The problem this site posed was one of mixed chemistry. Its floor was greasy, with Ala56, Val58 and Tyr88 on strands and Leu99 and Leu103 on a helix, but the acids Glu102 and Asp106 sat right beside it. Close by, Ser94, Ala95 and Ala98 offered only small side chains, with little to grip. A binder had to cover the grease without leaving the acids unanswered.

The target was the VRR-NUC domain-containing protein from Nocardiopsis, or possibly one domain of it. VRR-NUC domains belong to a family of nucleases. The binder was a nanobody, a single antibody domain that reaches its target mainly through three loops, CDR1 to CDR3. Everything I describe, structures and outcomes alike, was computed; nobody has yet tested any of it at the bench.

Target: MTIADRAAPATETGTIENEIEAYLLESCRAVGFLCWKFTSPGRAGVPDRVVIAPQATVFVEVKRPGGRLRPLQEAVKAKMLRAGAAVYVVDSRSAVDALIAELAAD

Starting nanobody: EVQLQASGGGLVQAGGSLRLSCAASGSIAFFFSGAWYRQSPGKERELVAKSRFGRTTYADSVKGRFTISNDAAKNTVDLQMNSLKPEDTAVYYCNARVYGRGSSDVDPDDVWGQGTQVTVSS

Modelled complex:
Amino acid sequence: MTIADRAAPATETGTIENEIEAYLLESCRAVGFLCWKFTSPGRAGVPDRVVIAPQATVFVEVKRPGGRLRPLQEAVKAKMLRAGAAVYVVDSRSAVDALIAELAAD
Amino acid sequence: EVQLQASGGGLVQAGGSLRLSCAASGSIAFFFSGAWYRQSPGKERELVAKSRFGRTTYADSVKGRFTISNDAAKNTVDLQMNSLKPEDTAVYYCNARVYGRGSSDVDPDDVWGQGTQVTVSS
């Protein structure tokens, strides 16, 4: 973040992402899925959350609407996908709704 | 409305490789699973490969030769076809389970792409 970015709307962007992440957490709780913070000590760029449901465990990155993964996040996601992980990016309440519906299907 | 675009077909010699690509477009397309089917003249459409939540299923006839990959962030499902045989000749169709736009639409659609011809010559 540049010096100009420190004075700019980064707080507004973070608030919108926090609201979407909170919605993900609430939506998972409502259907009985676990939604835990995911970290990998010593490795930056991992997805924000791991969602554990009966039919699948998936990783979820939360972004503001239209938000793009940073290059490091893209590289980490690509690595995880090659290793067989399911990694999703949600950037809206409707994306969260779609993810939960698909995890709950069948 | 979500649309699927299939591409990558063509003519190839036996033993060769092709990569089929299927991309979803439209306003907000979320597909968490995708599949490739094929149909030869006079035969029923058969599943070739599918992927959902990182889990894959292959027809016995293509195991070890074909690899499906699904990138939900890019709304793509691709099929890498190696060691192609004349019996792989068919029209290939992609299929995905997709969710429409809007917060109130949580019923998925089962969407098909147009076919792409794969012809394997001996």

Residue numbers simply count along each chain as shown. At the start, the binder's Phe30 and Phe32 in CDR1 and Phe53 in CDR2 covered greasy surface, while Arg52 in CDR2 and Arg97 in CDR3 paired with the target's Glu102. That nanobody was our first template, and each design was compared with the best one so far.

The first design carried Y99D, in CDR3. Tyr99 had lain against the target's Ala98 and Glu102 and hydrogen-bonded to Glu102. The edit was computed to be neutral, so the template stayed. Asp99 kept only a slight contact with Ala98. Losing those bonds and placing an acid near Glu102 might have been expected to cost something, and the contacts don't explain why it didn't.

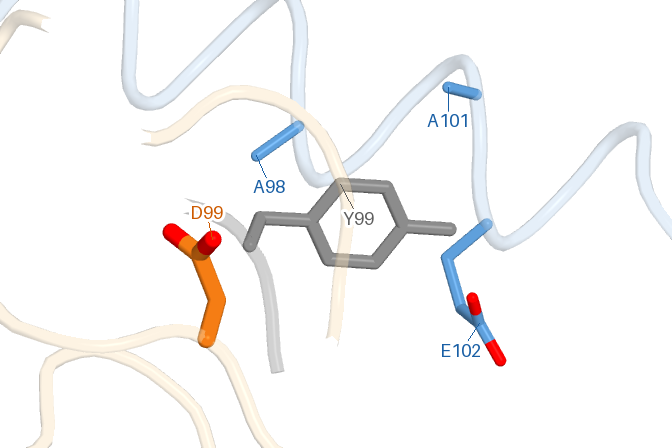
Y99D in close-up, with the old side chain in gray, the new one in orange and the target's Ala98, Ala101 and Glu102 in blue. Only one of the repeated predictions is pictured each time, with dashes for its possible hydrogen bonds; only those that persist from model to model count as bonds in the text.

The next design combined F32E in CDR1 with G102L and S103Y in CDR3. Phe32 had covered Tyr88, Ala98, Leu99 and Glu102 of the target, whereas Gly102 and Ser103 only grazed Ser94. Together the edits were computed to be highly unfavorable, and the template was kept. The model found no dependable placement for this binder, so there were no new contacts to read. One plausible contributor was the charge of Glu32, poorly suited to a greasy surface beside another acid, but the edits were not separated.

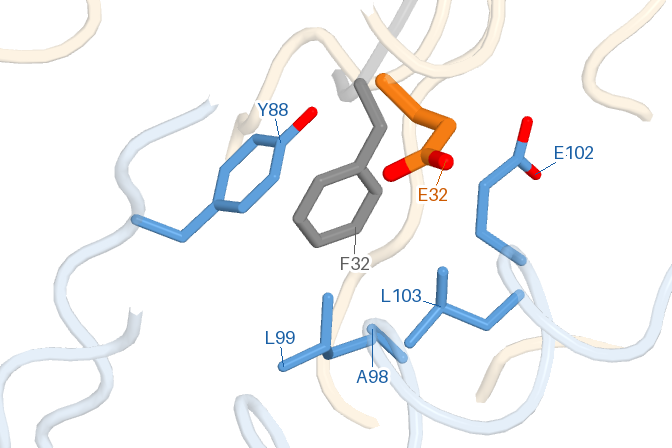
F32E laid onto the earlier design's pose, near the target's Tyr88, Ala98, Leu99, Glu102 and Leu103.

Then came F32M, R52T and Y99L, touching all three loops. Phe32 and Tyr99 made the contacts already described; Arg52 formed salt bridges with the target's Glu102 and Asp106 and hydrogen-bonded to Gln55 and to the backbone of Glu102. The result was a large predicted loss, and the template did not change. Again the binding pose could not be trusted. Thr52 has no positive charge to offer the acids, which may have contributed, though this design could not assign blame.

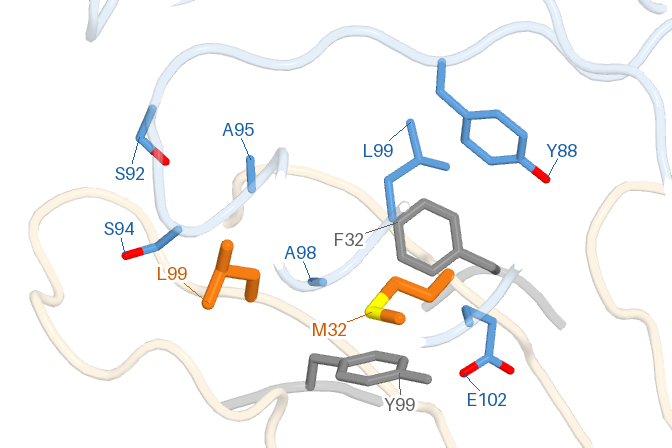
F32M and Y99L beside the target's Tyr88, Ser92, Ser94, Ala95, Ala98, Leu99 and Glu102.

F53I came alone. Phe53, in CDR2, had reached across the target's Gln55, Ala56, Val58, Tyr88, Glu102 and Leu103. This single edit was computed to be strongly unfavorable, and the template stood. The model lost its confidence in where the binder sat. Isoleucine is greasy too, so greasiness alone was apparently not enough; the likely shortfall was the flat aromatic ring.

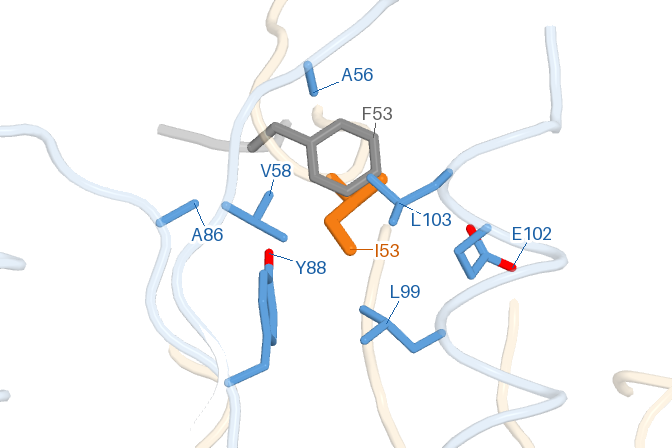
F53I in close-up, with the target's Ala56, Val58, Ala86, Tyr88, Leu99, Glu102 and Leu103.

The following design joined F30W in CDR1, R55Y in CDR2 and G102N in CDR3. Phe30 had rested on the target's Ala95 and Ala98, Arg55 had hydrogen-bonded to the backbone of Gln55, and Gly102 had brushed Ser94. A predicted loss followed, and the template remained in place. Trp30 now covered Ser94 and Ala95, Tyr55 lay against Ala56, and Asn102 held nothing steadily, while the backbone of the binder's Arg101 gained a hydrogen bond to Ser94. The bulk of Trp30 may have suited this shallow patch poorly, but the three edits could not be told apart.

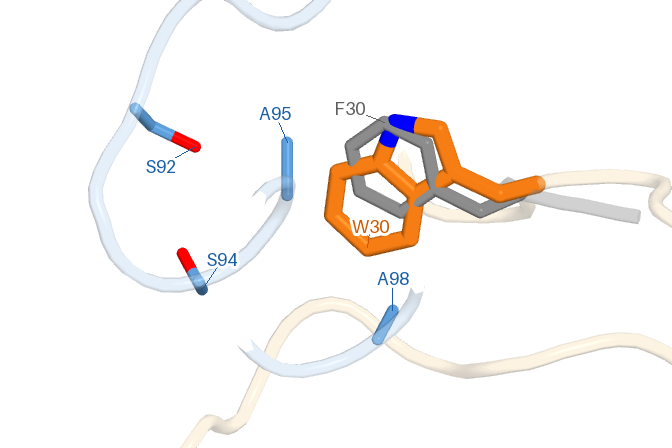
F30W at the target's Ser92, Ser94, Ala95 and Ala98.

Next was F31L, a lone edit in CDR1. Phe31 had made no lasting contact with the target. The edit was computed to be favorable, so Leu31 entered the template. It only grazed Tyr88 itself, but neighboring Phe30 now also reached Val89. A smaller side chain at 31 may have let the loop settle better.

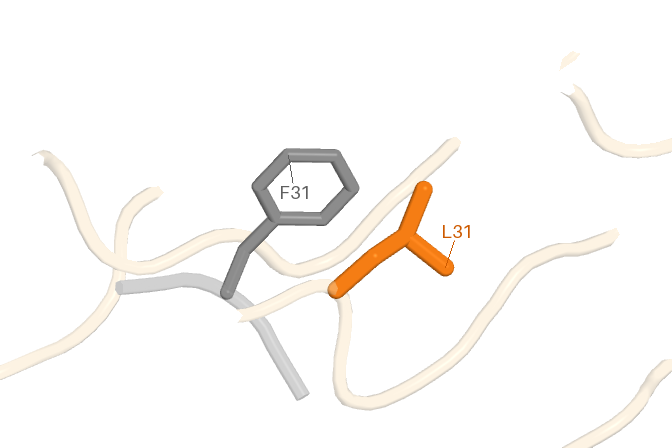
F31L in close-up, where no target residue lies close enough to be drawn.

On that new template, a design brought F53L and R55F in CDR2 together with P108M in CDR3. Phe53 still spanned the greasy floor, Arg55 still bonded to the backbone of Gln55, and Pro108 had lightly met Glu102. The predicted loss was large, and the template was retained. No reliable pose emerged. Leucine, like isoleucine before it, lacks an aromatic ring, which fits the result without proving that F53L caused it.

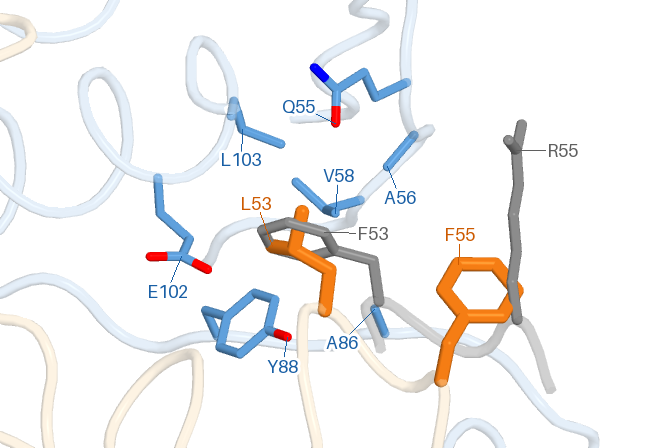
F53L and R55F near the target's Gln55, Ala56, Val58, Ala86, Tyr88, Glu102 and Leu103.

F30V, F53N and R55N were then tried together. In this template Phe30 had covered Tyr88, Val89, Val90, Ala95 and Leu99 of the target, and the contacts of Phe53 and Arg55 were as before. The combination was computed to be very unfavorable, leaving the template as it was. The modelled binder had no settled position. Polar Asn53 was a poor chemical match for a greasy floor, though it shared the design with two other edits.

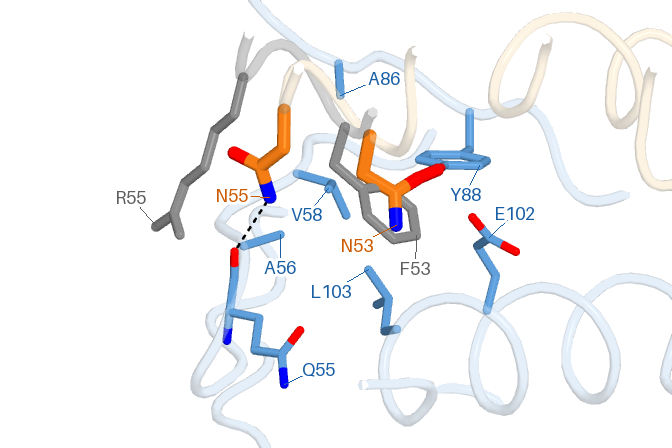
F53N and R55N beside the target's Gln55, Ala56, Val58, Ala86, Tyr88, Glu102 and Leu103.

The next three edits, F30I, F32V and F53L, all replaced phenylalanines. Phe30 and Phe53 held the surfaces just described, and Phe32 now covered Tyr88, Leu99 and Glu102. Another large predicted loss resulted, and the template carried on unchanged. The model could not place the complex with confidence. All three replacements were greasy but smaller and without rings, so lost aromatic cover was a reasonable suspect, with no single position to blame.

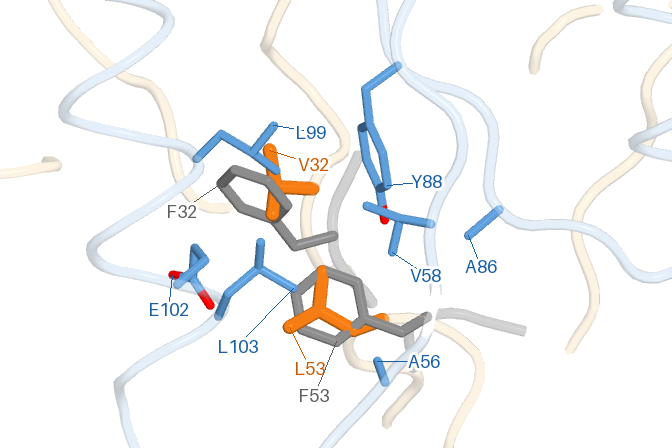
F53L and F32V with the target's Ala56, Val58, Ala86, Tyr88, Leu99, Glu102 and Leu103.

Y99L now returned, this time by itself. In the current template, Tyr99 had packed only against the target's Ala98; its earlier links to Glu102 were no longer present. The outcome was a predicted gain, and Leu99 joined Leu31 in the template. Yet Leu99 touched Ala98 only lightly, so the direct contacts did not explain the improvement. They did suggest that Tyr99's grip was dispensable here.

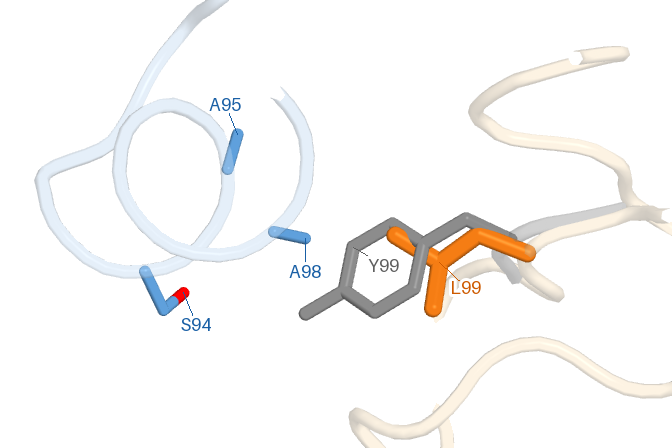
Y99L near the target's Ser94, Ala95 and Ala98.

T56I, in CDR2, changed a residue with no steady hold on the target. It was computed to make no real difference, and the template kept Thr56. Ile56 found no steady contact either. Around it, Phe53 gained contact with Asp106 and Leu99 with Ala98, while the framework residue Ala72 lost Ala78. Those small shifts may simply have balanced out.

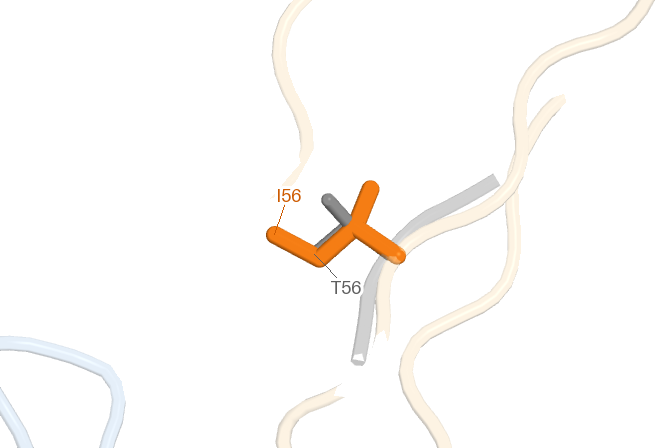
T56I in close-up, with no target residue near enough to be drawn.

D105S, in CDR3, also altered a residue that had no steady contact. Predicted binding was essentially level, so Asp105 stayed in the template. Ser105 made no steady contact with the target, which was consistent with a position away from the working surface.

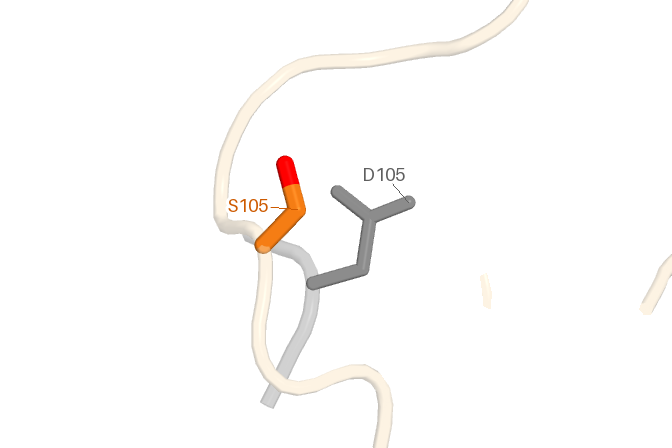
D105S in close-up, again with no target residue near enough to be drawn.

The following design combined F32I in CDR1 with R52Y and R55M in CDR2. Phe32 had covered Tyr88, Leu99 and Glu102; Arg52 had paired with the acids Glu102 and Asp106 and bonded to the backbone of Glu102; and Arg55 had bonded to the backbone of Gln55. The set was computed to be highly unfavorable, and the template held. No trustworthy arrangement came out of the model. Tyr52 could not replace arginine's positive charge, a likely handicap, but one mixed with the other two edits.

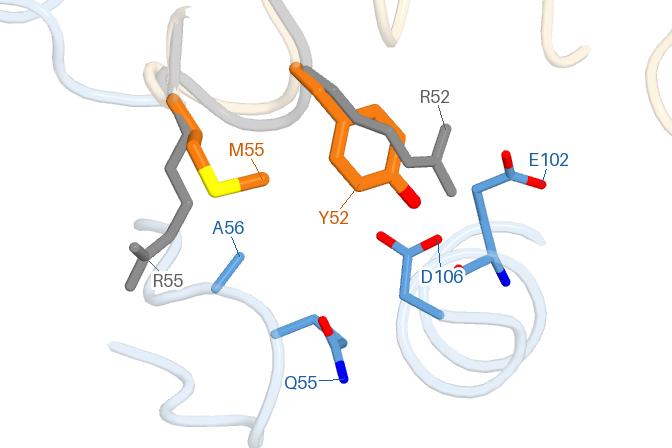
R52Y and R55M laid onto the earlier design's pose, near the target's Gln55, Ala56, Glu102 and Asp106.

F53W asked whether a larger aromatic could do the work of Phe53, which in this template covered Ala56, Val58, Tyr88, Glu102 and Leu103. The answer was a predicted loss, and Phe53 remained in the template. Trp53 kept those contacts and even added Leu99 and a hydrogen bond to Asp106. However, the binder's Arg52 lost its bond to the backbone of Glu102, and Ala72 lost Ala78. The extra bulk probably disturbed its surroundings.

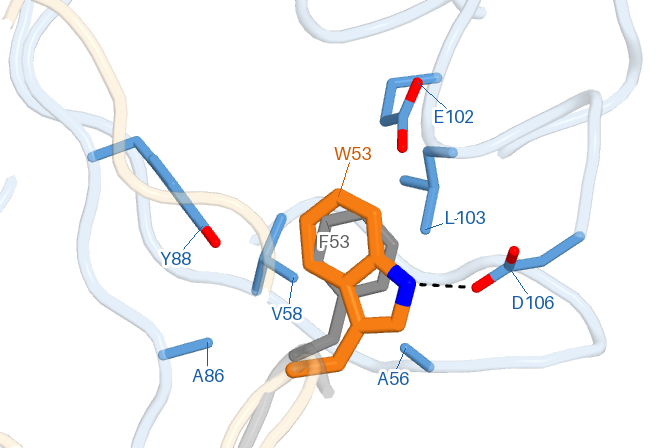
F53W with the target's Ala56, Val58, Ala86, Tyr88, Glu102, Leu103 and Asp106.

R97V tested a CDR3 arginine that had packed on the target's Glu102 and formed a salt bridge with it. This lone edit brought a large predicted loss, and the template kept Arg97. Val97 only skimmed Glu102. Leu99 did gain contact with Ala98, while Ala72 lost Ala78. The simplest reading was that valine, being uncharged, left the acid without its partner.

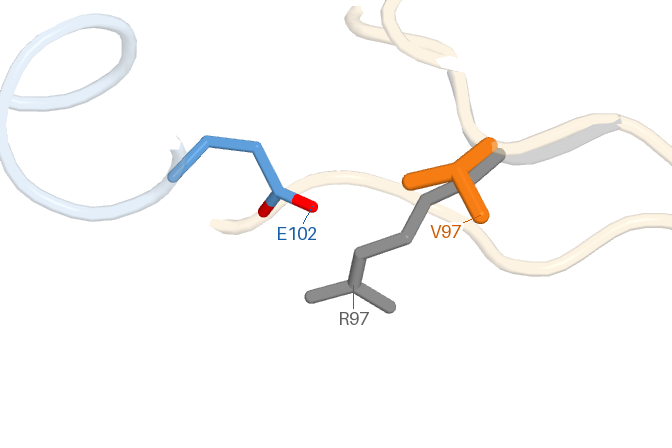
R97V at the target's Glu102.

R55H, in CDR2, replaced the side chain that had bonded to the backbone of Gln55. It was computed to be neither better nor worse, and the template was left alone. His55 rested on Ala56 instead, while Arg52 lost its salt bridge with Asp106. The new contact may have offset what was given up.

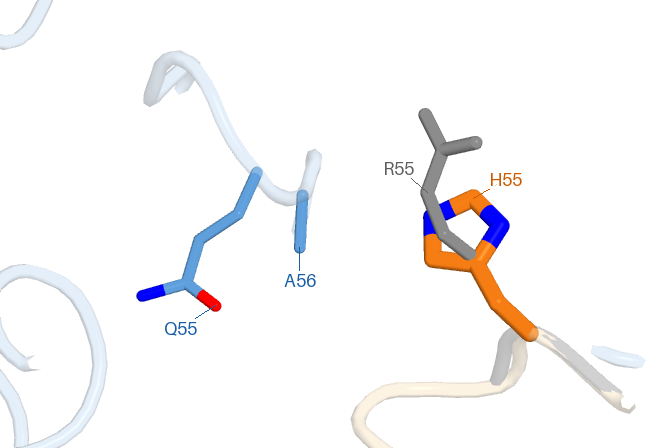
R55H beside the target's Gln55 and Ala56.

F32Y, R52K and F53W then came as a set. Phe32, Arg52 and Phe53 had all been making the contacts already described in this template. Their joint replacement was computed to be far less favorable, and the template survived. The model offered no confident pose to interpret. These were conservative edits, keeping rings at 32 and 53 and a positive charge at 52, so charge and aromaticity alone did not explain the result. The size of Trp53 remained one possible factor.

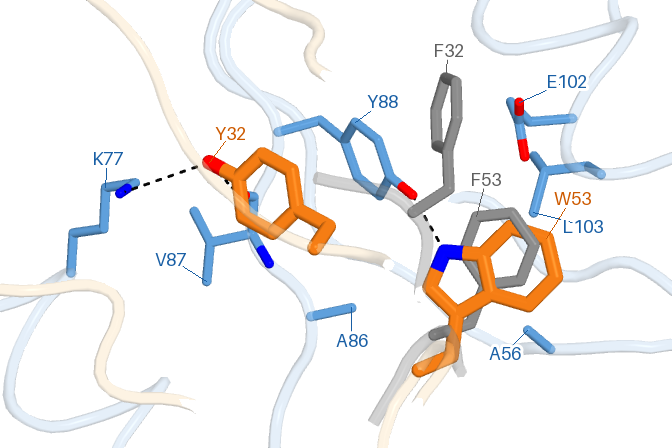
F53W and F32Y near the target's Ala56, Lys77, Ala86, Val87, Tyr88, Glu102 and Leu103.

The next design joined R55A in CDR2 with L99V and V106L in CDR3. Arg55 had bonded to the backbone of Gln55, while Leu99 and Val106 had each touched Ala98 only lightly. Together they gave a predicted gain, and all three entered the template. Ala55 and Val99 made no steady contact, but Leu106 packed on Ser94 and Ala95. Arg52 gained a hydrogen bond to Gln55 while losing its salt bridge with Asp106, and Phe53 gained Gln55. Leucine's larger greasy surface may have helped at 106, though the design did not isolate it.

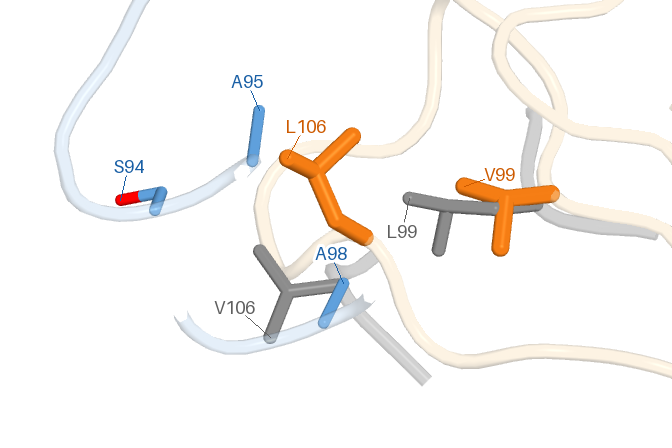
V106L and L99V with the target's Ser94, Ala95 and Ala98.

That was the last design, and its template was the best overall. It carried F31L, R55A, Y99V and V106L relative to the start, and was predicted to be far better than the starting nanobody, with a confidently modelled interface.

Final nanobody: EVQLQASGGGLVQAGGSLRLSCAASGSIAFLFSGAWYRQSPGKERELVAKSRFGATTYADSVKGRFTISNDAAKNTVDLQMNSLKPEDTAVYYCNARVVGRGSSDLDPDDVWGQGTQVTVSS

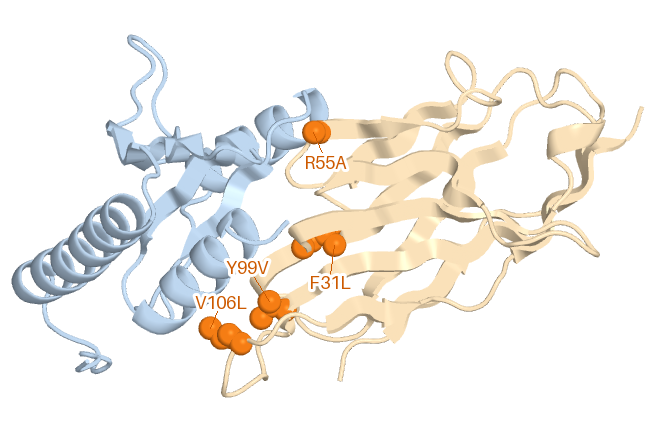
The whole final complex, with the target in pale blue, the binder in pale orange and the side chains that differ from the start as orange spheres.

So what did the predictions favor for this target? Above all, phenylalanine at binder position 53, over Ala56, Val58, Tyr88 and Leu103. Isoleucine and tryptophan each lost ground there on their own, and leucine and asparagine appeared only in losing combinations. The safest course is to keep an aromatic ring there, but not a larger one.

Arg97 was the other clear anchor: a positive charge facing Glu102, costly to replace with valine. Arg52 also met Glu102 in the final model, and every design that changed it lost heavily, even with lysine. Those edits always had company, so keeping arginine at 52 is prudent rather than proven. The same caution applies to Phe30 and Phe32, whose replacements were never tested alone. The predictions favor leaving both as phenylalanine over the greasy surface around Tyr88.

Elsewhere there was more freedom. Leucine was favored at 31, where its backbone bonded to Tyr88 in the final model. Position 99 did not need its tyrosine, and 55 did not need its arginine: histidine was neutral there, and alanine was part of a gain. Leucine at 106 looks promising against Ser94 and Ala95, with its own share still unknown. What to avoid, then, is trading away the ring at 53 or the charge at 97, or assuming that more contacts must mean tighter predicted binding. Trp53 gained contacts and still lost.